# Successive substitutions in a nanobody against a sulfocyanin-like domain

The starting nanobody covers a surface where one target loop offers an acidic residue beside an aromatic ring, and a neighbouring loop adds a small hydroxyl residue. The target is the Sulfocyanin-like C-terminal domain-containing protein from Actinomycetota. No protein described here has been made or tested; structures and effects on binding are all computed.

Target: MLRVVALDKQDFDADMYTTEAGEVSIEYVLDGFESHTLTIEGLEDQLHLEVGKASVATATIILEPGRYMLYCDIAGHRASGMEARLLVS

Starting nanobody: EVQLVESGGGLVQAGGSLRLSCAASGFTNGLQIMYWYRQAPGKEREWVAAIAILGSAKYADSVKGRFTISRDNSKNTVYLQMNSLKPEDTAVYYCNVFLYSGGIRQEDYWGQGTQVTVSS

The predicted pose of the binder on its target:
């Protein structure tokens, strides 16, 4: 289980996350009041979660070992710091 | 079924404090964003405060610095600590939640309200 918290200051609750390779369950949680998304650079058509109306969104994705970038794709949010590293081992 | 039950209202002199509670039941996946509203006689209901699932809060300008919203997710309860109360804070206070479930209509739930009366 990988848990990522979105914050209305256009940031995630950590700068780096870790998980084990294989089938990864992701829980995206909004601790705020504005809409945010979660995706992985290069894997946008495999993972795209949205919170805002609902405070929690979940999905599963198969990840091979490696380094990935998580980010929010709402215009301006990634540039404001809404991204994080994901280390899959 | 979803139920919201407010308590803690009462009569207090200006400058005093009260703590409201909202006990929630009937949610299957924990609490969502919870809201406090208030309605004075003859006026429209107005938003007072909101609290996100992990505790981030926001407030109406008229109560900022005086009121504090908090939650205890283990008890499914939301609180409103009201300090430095003024006669204009007199109202029935309601807690509120919106539930959204994909493929199901959004549902808006309200408690019965608790009366707060601030005397000068």
């Amino acid at each position: 289980m990988l848990r990522v918290v979105a914050l209305d200051k256009q940031d995630f609750d950590a700068d780096m996350y870790t998980t084990e390779a294989g089938e990864v369950s992701i829980e995206y949680v909004l601790d705020g009041f504005e809409s945010h998304t979660l995706t992985i650079e290069g894997l946008e058509d495999q993972l795209h979660l949205e919170v805002g109306k609902a405070s929690v969104a979940t999905a599963t994705i198969i990840l091979e070992p490696g380094r990935y970038m998580l980010y929010c794709d709402i215009a301006g949010h990634r540039a404001s710091g809404m991204e994080a590293r994901l280390l899959v081992s | 079924e979803v139920q919201l039950v407010e308590s803690g209202g009462g009569l207090v002199q200006a400058g005093g404090s009260l703590r409201l509670s909202c006990a929630a039941s009937g949610f299957t996946n924990g609490l969502q964003i919870m809201y406090w509203y208030r309605q004075a006689p003859g006026k429209e209901r107005e938003w007072v405060a909101a609290i996100a699932i992990l505790g981030s809060a926001k407030y109406a300008d008229s109560v900022k610095g005086r009121f504090t919203i908090s939650r205890d997710n283990s008890k499914n309860t939301v609180y409103l600590q009201m300090n430095s109360l003024k006669p204009e804070d007199t109202a029935v206070y309601y807690c509120n939640v919106f539930l959204y479930s994909g493929g199901i209509r959004q549902e808006d739930y309200w408690g019965q309200g608790t009366q707060v009366t601030v005397s000068s």

Residues are numbered sequentially along each chain, not by an antibody scheme. The acidic residue is D31 of the target, the aromatic one F33, and the hydroxyl residue S55. The binder reaches them mainly through its second complementarity-determining region (CDR2), where A50, A52 and K58 lie against F33, and L54, G55 and S56 engage D31. Each variant below is compared with the reference, the best design so far, and replaces it only if predicted to bind better.

1. The first variant carries I to F at position 51, in CDR2. In the reference, I51 makes only slight contact with target F33. The predicted effect is strongly negative, and the starting design remains the reference. The model no longer settles on a reliable arrangement, so no new contacts can be read. Phenylalanine is bulkier than isoleucine, and the extra size may not be tolerated here.

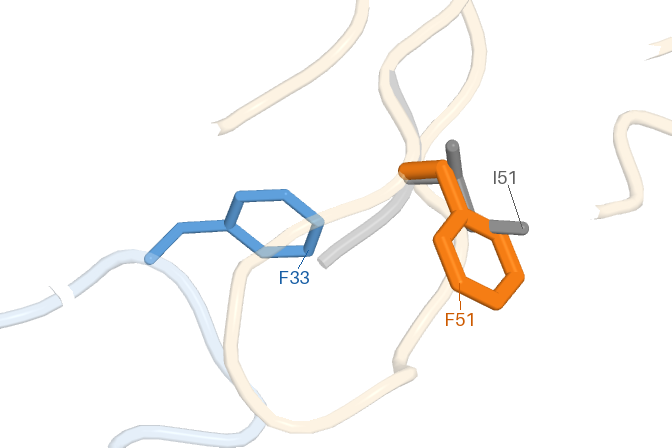
Substitution I51F laid onto the earlier design's pose, with the old side chain in gray, the new one in orange and target residue F33 in blue. Only one of the repeated predictions is pictured each time, with dashes for its possible hydrogen bonds; the text counts only contacts that most of the models share.

2. This variant combines Q to R at position 32, in CDR1, with A to T at position 57, in CDR2. Q32 grazes target S55, and A57 grazes F33. Together the substitutions are predicted to be very harmful, and the reference is kept. The complex is again modelled without a dependable pose, so the contacts offer no explanation, and the two changes cannot be separated.

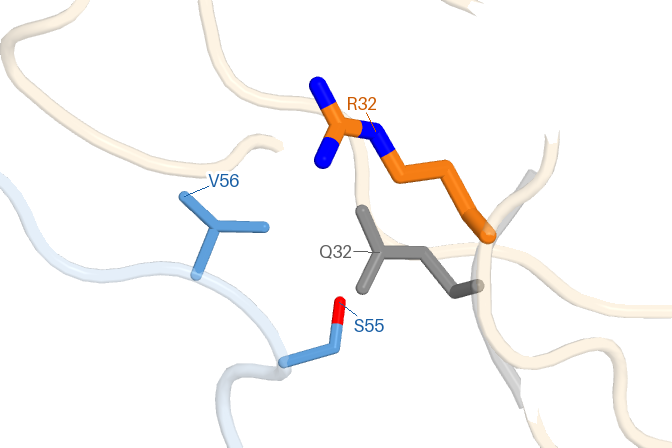
Close-up of Q32R with target residues S55 and V56.

3. Here L becomes Y at position 54 and A becomes W at position 57, both in CDR2. L54 lies against target V5, V29 and D31, and its backbone hydrogen-bonds to D31; A57 only skims F33. Predicted affinity falls sharply, and the reference does not change. No trustworthy interface is modelled. Both new side chains are large aromatics, so crowding is a plausible cause, though either could be responsible.

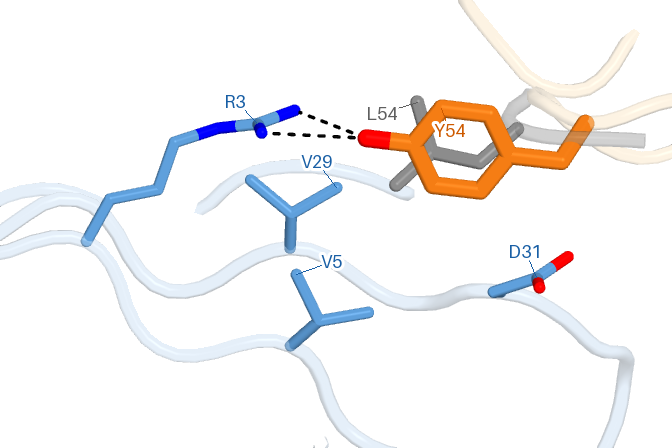
Close-up of L54Y with target residues R3, V5, V29 and D31.

4. The next variant pairs I to V at position 33, in CDR1, with F to V at position 98, in CDR3. I33 rests against target F33, while F98 has no lasting contact with the target. The predicted effect is positive, and this variant becomes the reference. V33 still covers F33, V98 remains without a stable partner, and I53 of the binder now also meets V29. The smaller side chains may let the loops settle better, but the pair leaves their shares unknown.

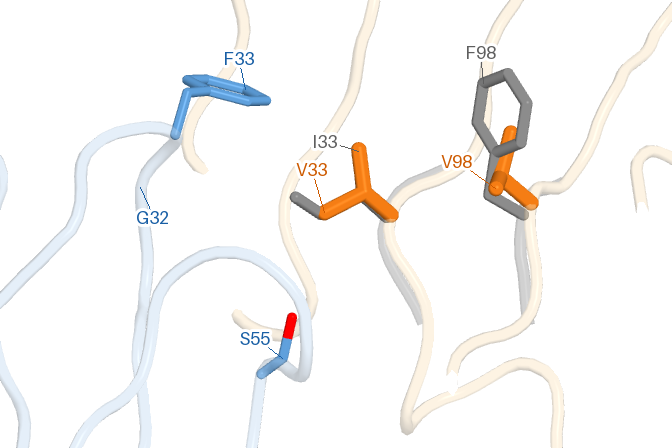
Close-up of I33V and F98V with target residues G32, F33 and S55.

5. Two neighbours in CDR2 change together: A to Y at position 52 and I to Y at position 53. A52 sits against target D31, G32 and F33, and I53 against V29 and S55. The double substitution is predicted to be severely harmful, so the reference stands. The modelled pose is lost. Two bulky rings probably overfill a surface that A52 meets closely, although the trial does not show which one matters more.

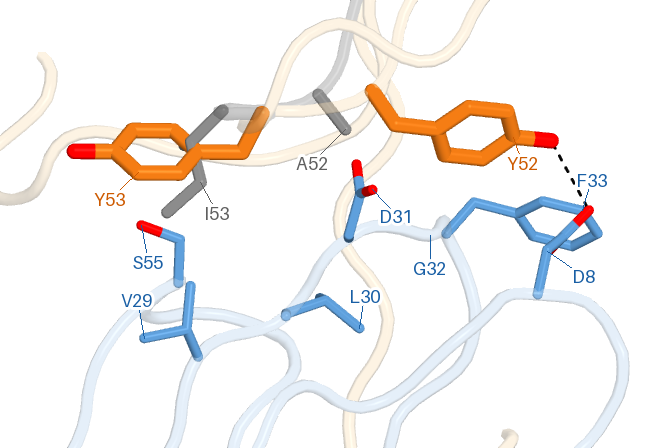
Close-up of A52Y and I53Y with target residues including V29, D31, G32, F33 and S55.

6. Q to R at position 32 returns, this time alone. In the present reference, Q32 has no stable contact with the target. Predicted affinity falls, though less drastically than when the same substitution accompanied A57T in the earlier reference. The reference is retained. R32 finds no lasting partner either, so the contacts do not account for the loss.

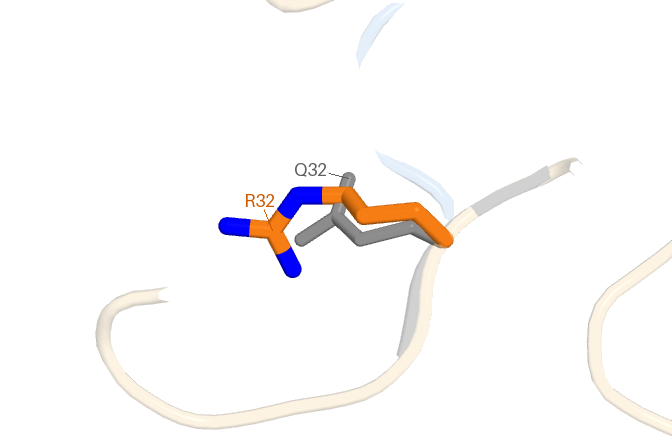
Close-up of Q32R, with no target residue near enough to be drawn.

7. This variant has the single substitution L to S at position 54. L54 touches target V5, V29 and D31 and holds D31 through its backbone. The predicted effect is strongly negative, and the reference is unchanged. S54 keeps the backbone bond and adds a side-chain hydrogen bond to D31, but the whole pose shifts. Q32 and V33 gain hydrogen bonds to S55, and Q32 also meets V56, while A52 loses D31 and G32 and I53 loses V29. The contacts lost by A52 may be part of the cost.

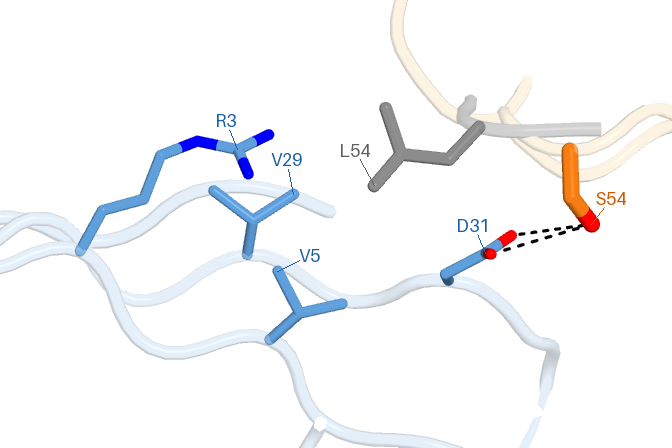
Close-up of L54S with target residues R3, V5, V29 and D31.

8. A to P at position 52 is combined with Y to L at position 100, in CDR3. A52 lies against target D31, G32 and F33; Y100 lies against K53. The pair is predicted to be very harmful, and the reference carries on. No reliable pose emerges. Proline stiffens the backbone and leucine lacks an aromatic ring, so either change could contribute.

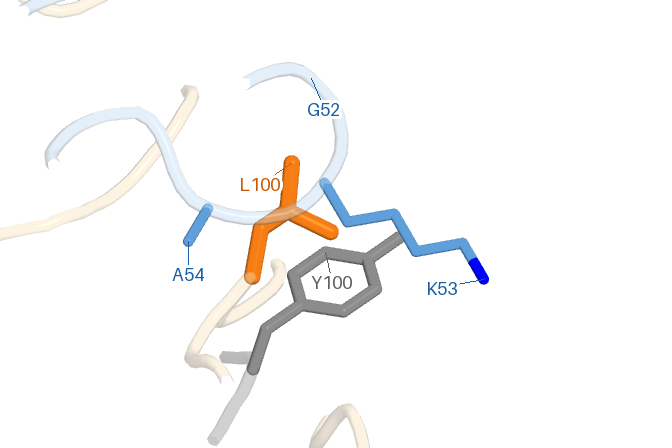
Substitution Y100L laid onto the earlier design's pose, with target residues G52, K53 and A54.

9. Three substitutions come together: N to F at position 29, in CDR1, and A to T at position 52 and L to S at position 54, in CDR2. N29 has no stable target contact, A52 covers D31, G32 and F33, and L54 meets V5, V29 and D31. Predicted affinity rises by a large margin, and this variant is the new reference. T52 hydrogen-bonds to D31 while still resting on G32 and F33, and S54 bonds to D31 through both side chain and backbone. F29 stays clear of the target. As the pose shifts, L31 reaches R3, and Q32 and V33 bond to S55; I53 gives up V29 and S55, and G55 its bond to D31. Small hydroxyl side chains plausibly suit acidic D31. Since L54S alone was predicted to be harmful, the gain depends on N29F, A52T or both.

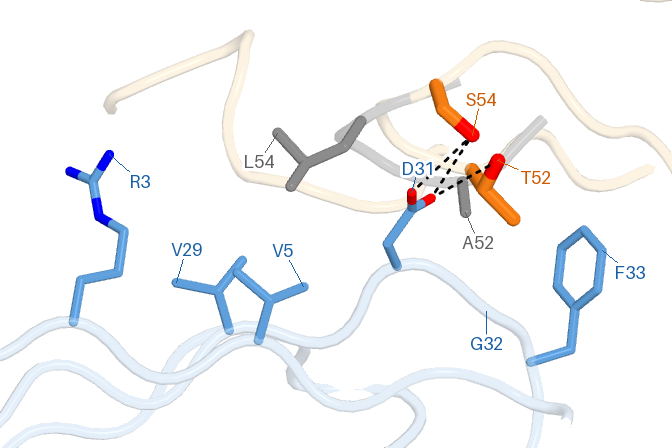
Close-up of A52T and L54S with target residues R3, V5, V29, D31, G32 and F33.

10. Y to D at position 35, in CDR1, joins T to H at position 52. Y35 rests on target K53; T52 bonds to D31 and lies against G32 and F33. The predicted effect is strongly negative, leaving the reference as it was. The interface is not modelled reliably. Aspartate removes an aromatic surface and histidine is bulkier than threonine, but the blame cannot be divided.

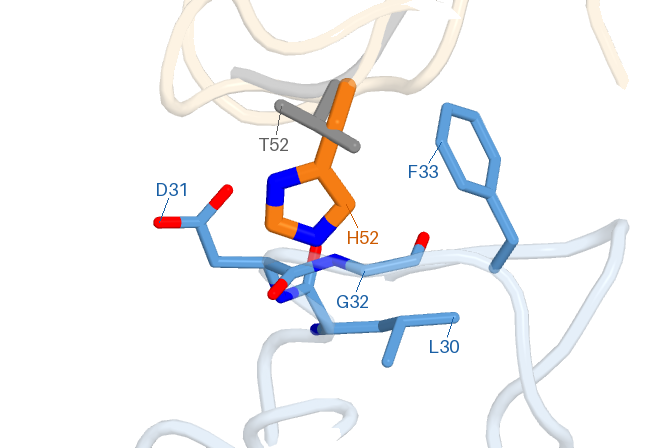
Substitution T52H laid onto the earlier design's pose, with target residues L30, D31, G32 and F33.

11. Position 51 is revisited with I to L. I51 still has only a light touch on target F33. This substitution is predicted to be harmful, and the reference remains. L51 touches F33 just as lightly, but neighbouring V33 loses its contact with that ring. Leucine is as large as isoleucine, so side-chain shape, not only bulk, seems to matter here.

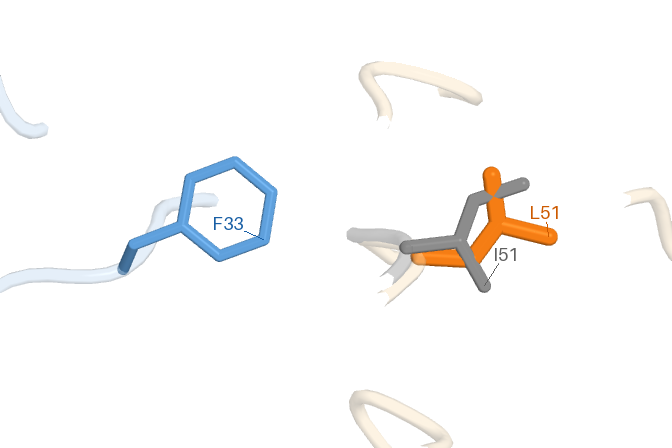
Close-up of I51L with target residue F33.

12. Q to Y at position 32 is tested singly. Q32 now hydrogen-bonds to target S55 and rests against V56. The predicted effect is positive, and the variant becomes the reference. Y32 keeps V56 but gives up the bond to S55. The larger aromatic surface probably suits aliphatic V56 well enough to repay that loss.

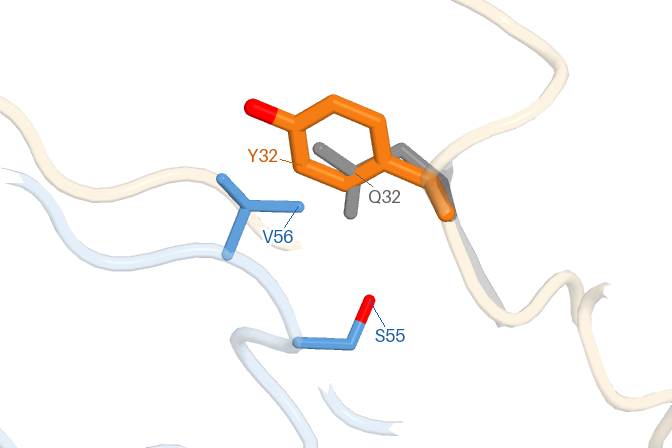
Close-up of Q32Y with target residues S55 and V56.

13. Three consecutive CDR2 residues change: T to L at position 52, I to V at position 53 and S to T at position 54. T52 bonds to target D31 and covers G32 and F33, I53 lies against D31, and S54 bonds to D31 through side chain and backbone. Predicted affinity drops steeply, and the reference holds. No dependable pose remains. Leucine cannot replace the side-chain hydrogen bond of T52, a possible factor among three.

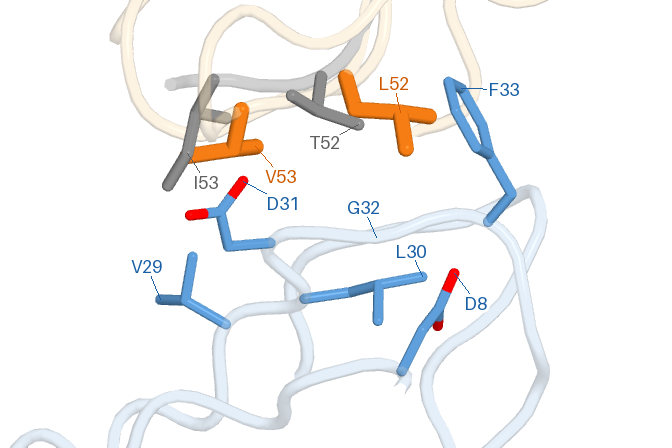
Substitutions T52L and I53V laid onto the earlier design's pose, with target residues including V29, D31, G32 and F33.

14. Y to F at position 35 accompanies I to M at position 53. Y35 rests on target K53, and I53 on D31. The pair is predicted to be harmless, with essentially no change, and the reference is not replaced. F35 and M53 keep the same partners. The hydroxyl of Y35 therefore seems dispensable, unless one change masks the other.

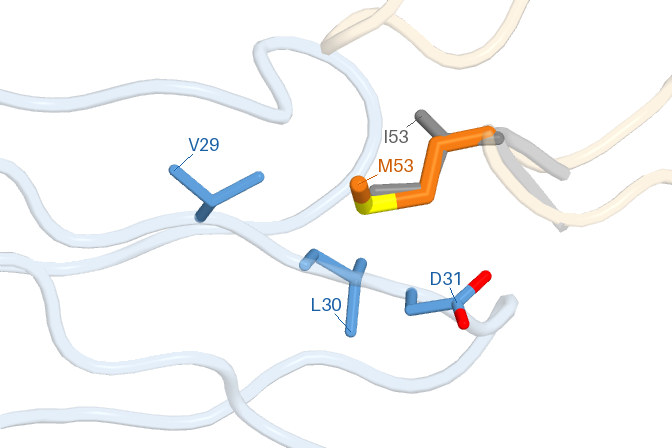
Close-up of I53M with target residues V29, L30 and D31.

15. In CDR1, L to W at position 31 is joined by V to T at position 33. L31 meets target R3; V33 lies against F33 and S55, with a backbone hydrogen bond to S55. Predicted affinity falls, and the reference stays. W31 only grazes R3, V29, S55 and V56, while T33 retains the backbone bond but not the side-chain contacts. Threonine is more polar than valine and may suit F33 less, though L31W could be equally at fault.

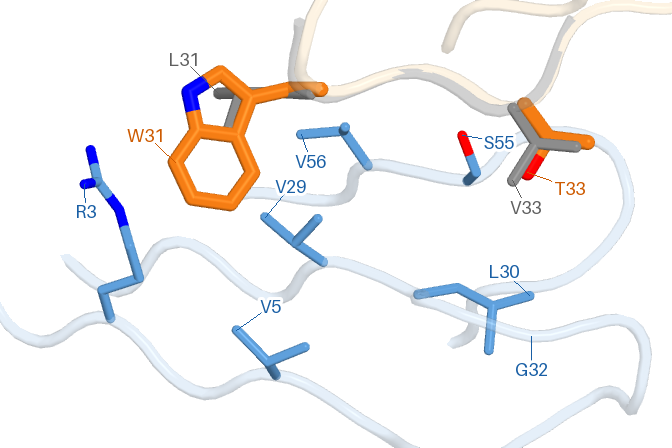
Close-up of L31W and V33T with target residues including R3, V29, S55 and V56.

16. I to K is tried at position 51, where I51 lightly touches target F33. The substitution is predicted to be harmful, and the reference is kept. K51 makes the same faint contact; S56 gains F33, but V33 loses it, as with I51L. A charged side chain is probably a poor replacement for an aliphatic one here.

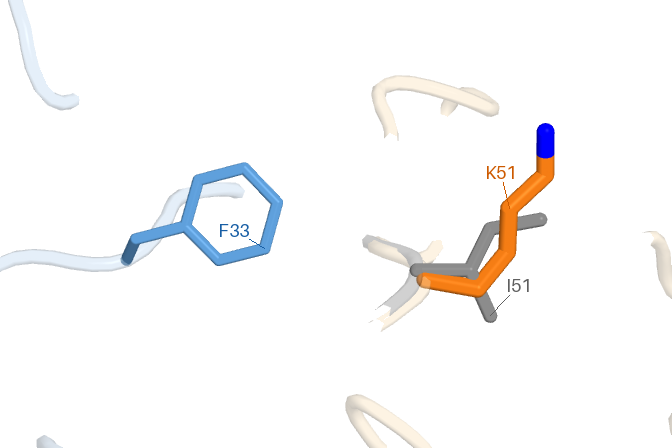
Close-up of I51K with target residue F33.

17. V to I at position 33 is paired with Y to F at position 100. V33 covers target F33 and S55 and bonds to S55 through its backbone; Y100 hydrogen-bonds to the backbone of E50 and lies against A54, V56 and A57. The predicted effect is negative, so the reference persists. I33 keeps S55 but exchanges F33 for L30, and F100 keeps its neighbours without the bond to E50. Losing the tyrosine hydroxyl is one likely cost, but V33I may add its own.

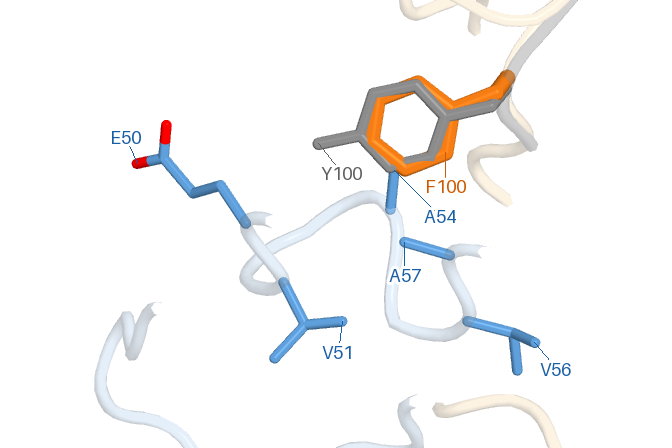
Close-up of Y100F with target residues E50, V51, A54, V56 and A57.

18. Y to T at position 100 is examined alone, against the same contacts with target E50, A54, V56 and A57. Predicted affinity falls, and the reference is unchanged. T100 hydrogen-bonds to the backbone of V56, but the bond to E50 and the broad contact with A54, V56 and A57 disappear. Threonine is probably too small to replace the aromatic ring.

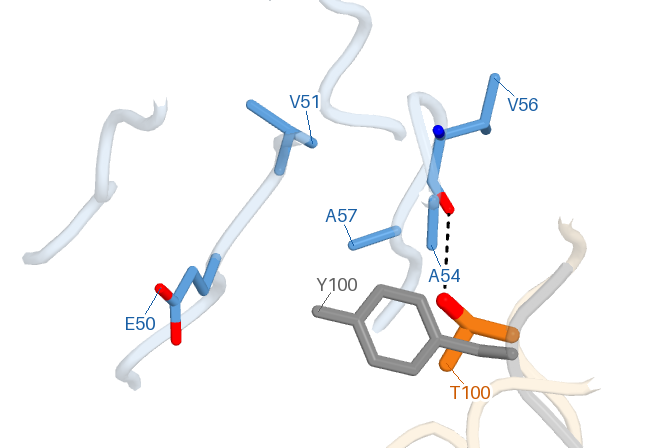
Close-up of Y100T with target residues E50, V51, A54, V56 and A57.

The overall best is therefore the variant of trial 12, with N29F, Q32Y, I33V, A52T, L54S and F98V relative to the start and a large predicted gain over it.

Final design: EVQLVESGGGLVQAGGSLRLSCAASGFTFGLYVMYWYRQAPGKEREWVAAITISGSAKYADSVKGRFTISRDNSKNTVYLQMNSLKPEDTAVYYCNVVLYSGGIRQEDYWGQGTQVTVSS

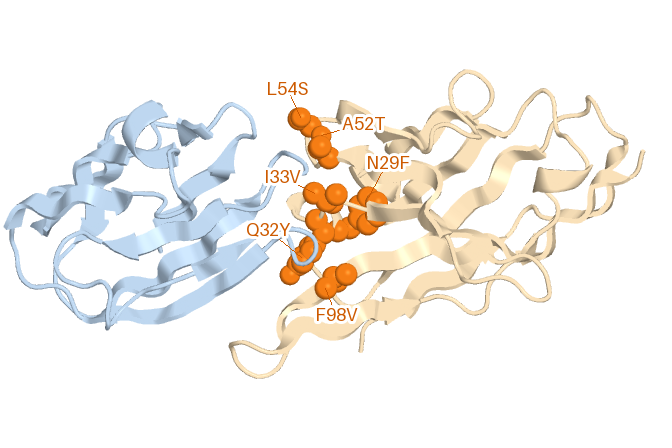
The whole final complex, with the target in pale blue, the binder in pale orange and the side chains that differ from the start as orange spheres.

What this target wants from a binder, as far as the predictions go, is a CDR2 that answers acidic D31 with small hydroxyl side chains. T52 and S54 do so together, but S54 did not help by itself, and the contribution of N29F is unresolved. Large aromatics at positions 52 to 54 appear only in variants predicted to fail. Position 51 favors isoleucine: phenylalanine, leucine and lysine were each predicted to be harmful. In CDR1, a compact aliphatic residue at position 33 appears to suit F33, although every test there came with a second change. Position 32 favors tyrosine against V56 and disfavors arginine. An aromatic residue at position 35 suits K53, and the tyrosine hydroxyl seems unnecessary. In CDR3, Y100 is best kept: its ring covers A54, V56 and A57, and its hydroxyl probably helps by reaching E50. The final model also shows D108 in a salt bridge with K53 and Y37 hydrogen-bonded to it; neither was varied, so keeping them is a reasonable precaution, not a tested lesson.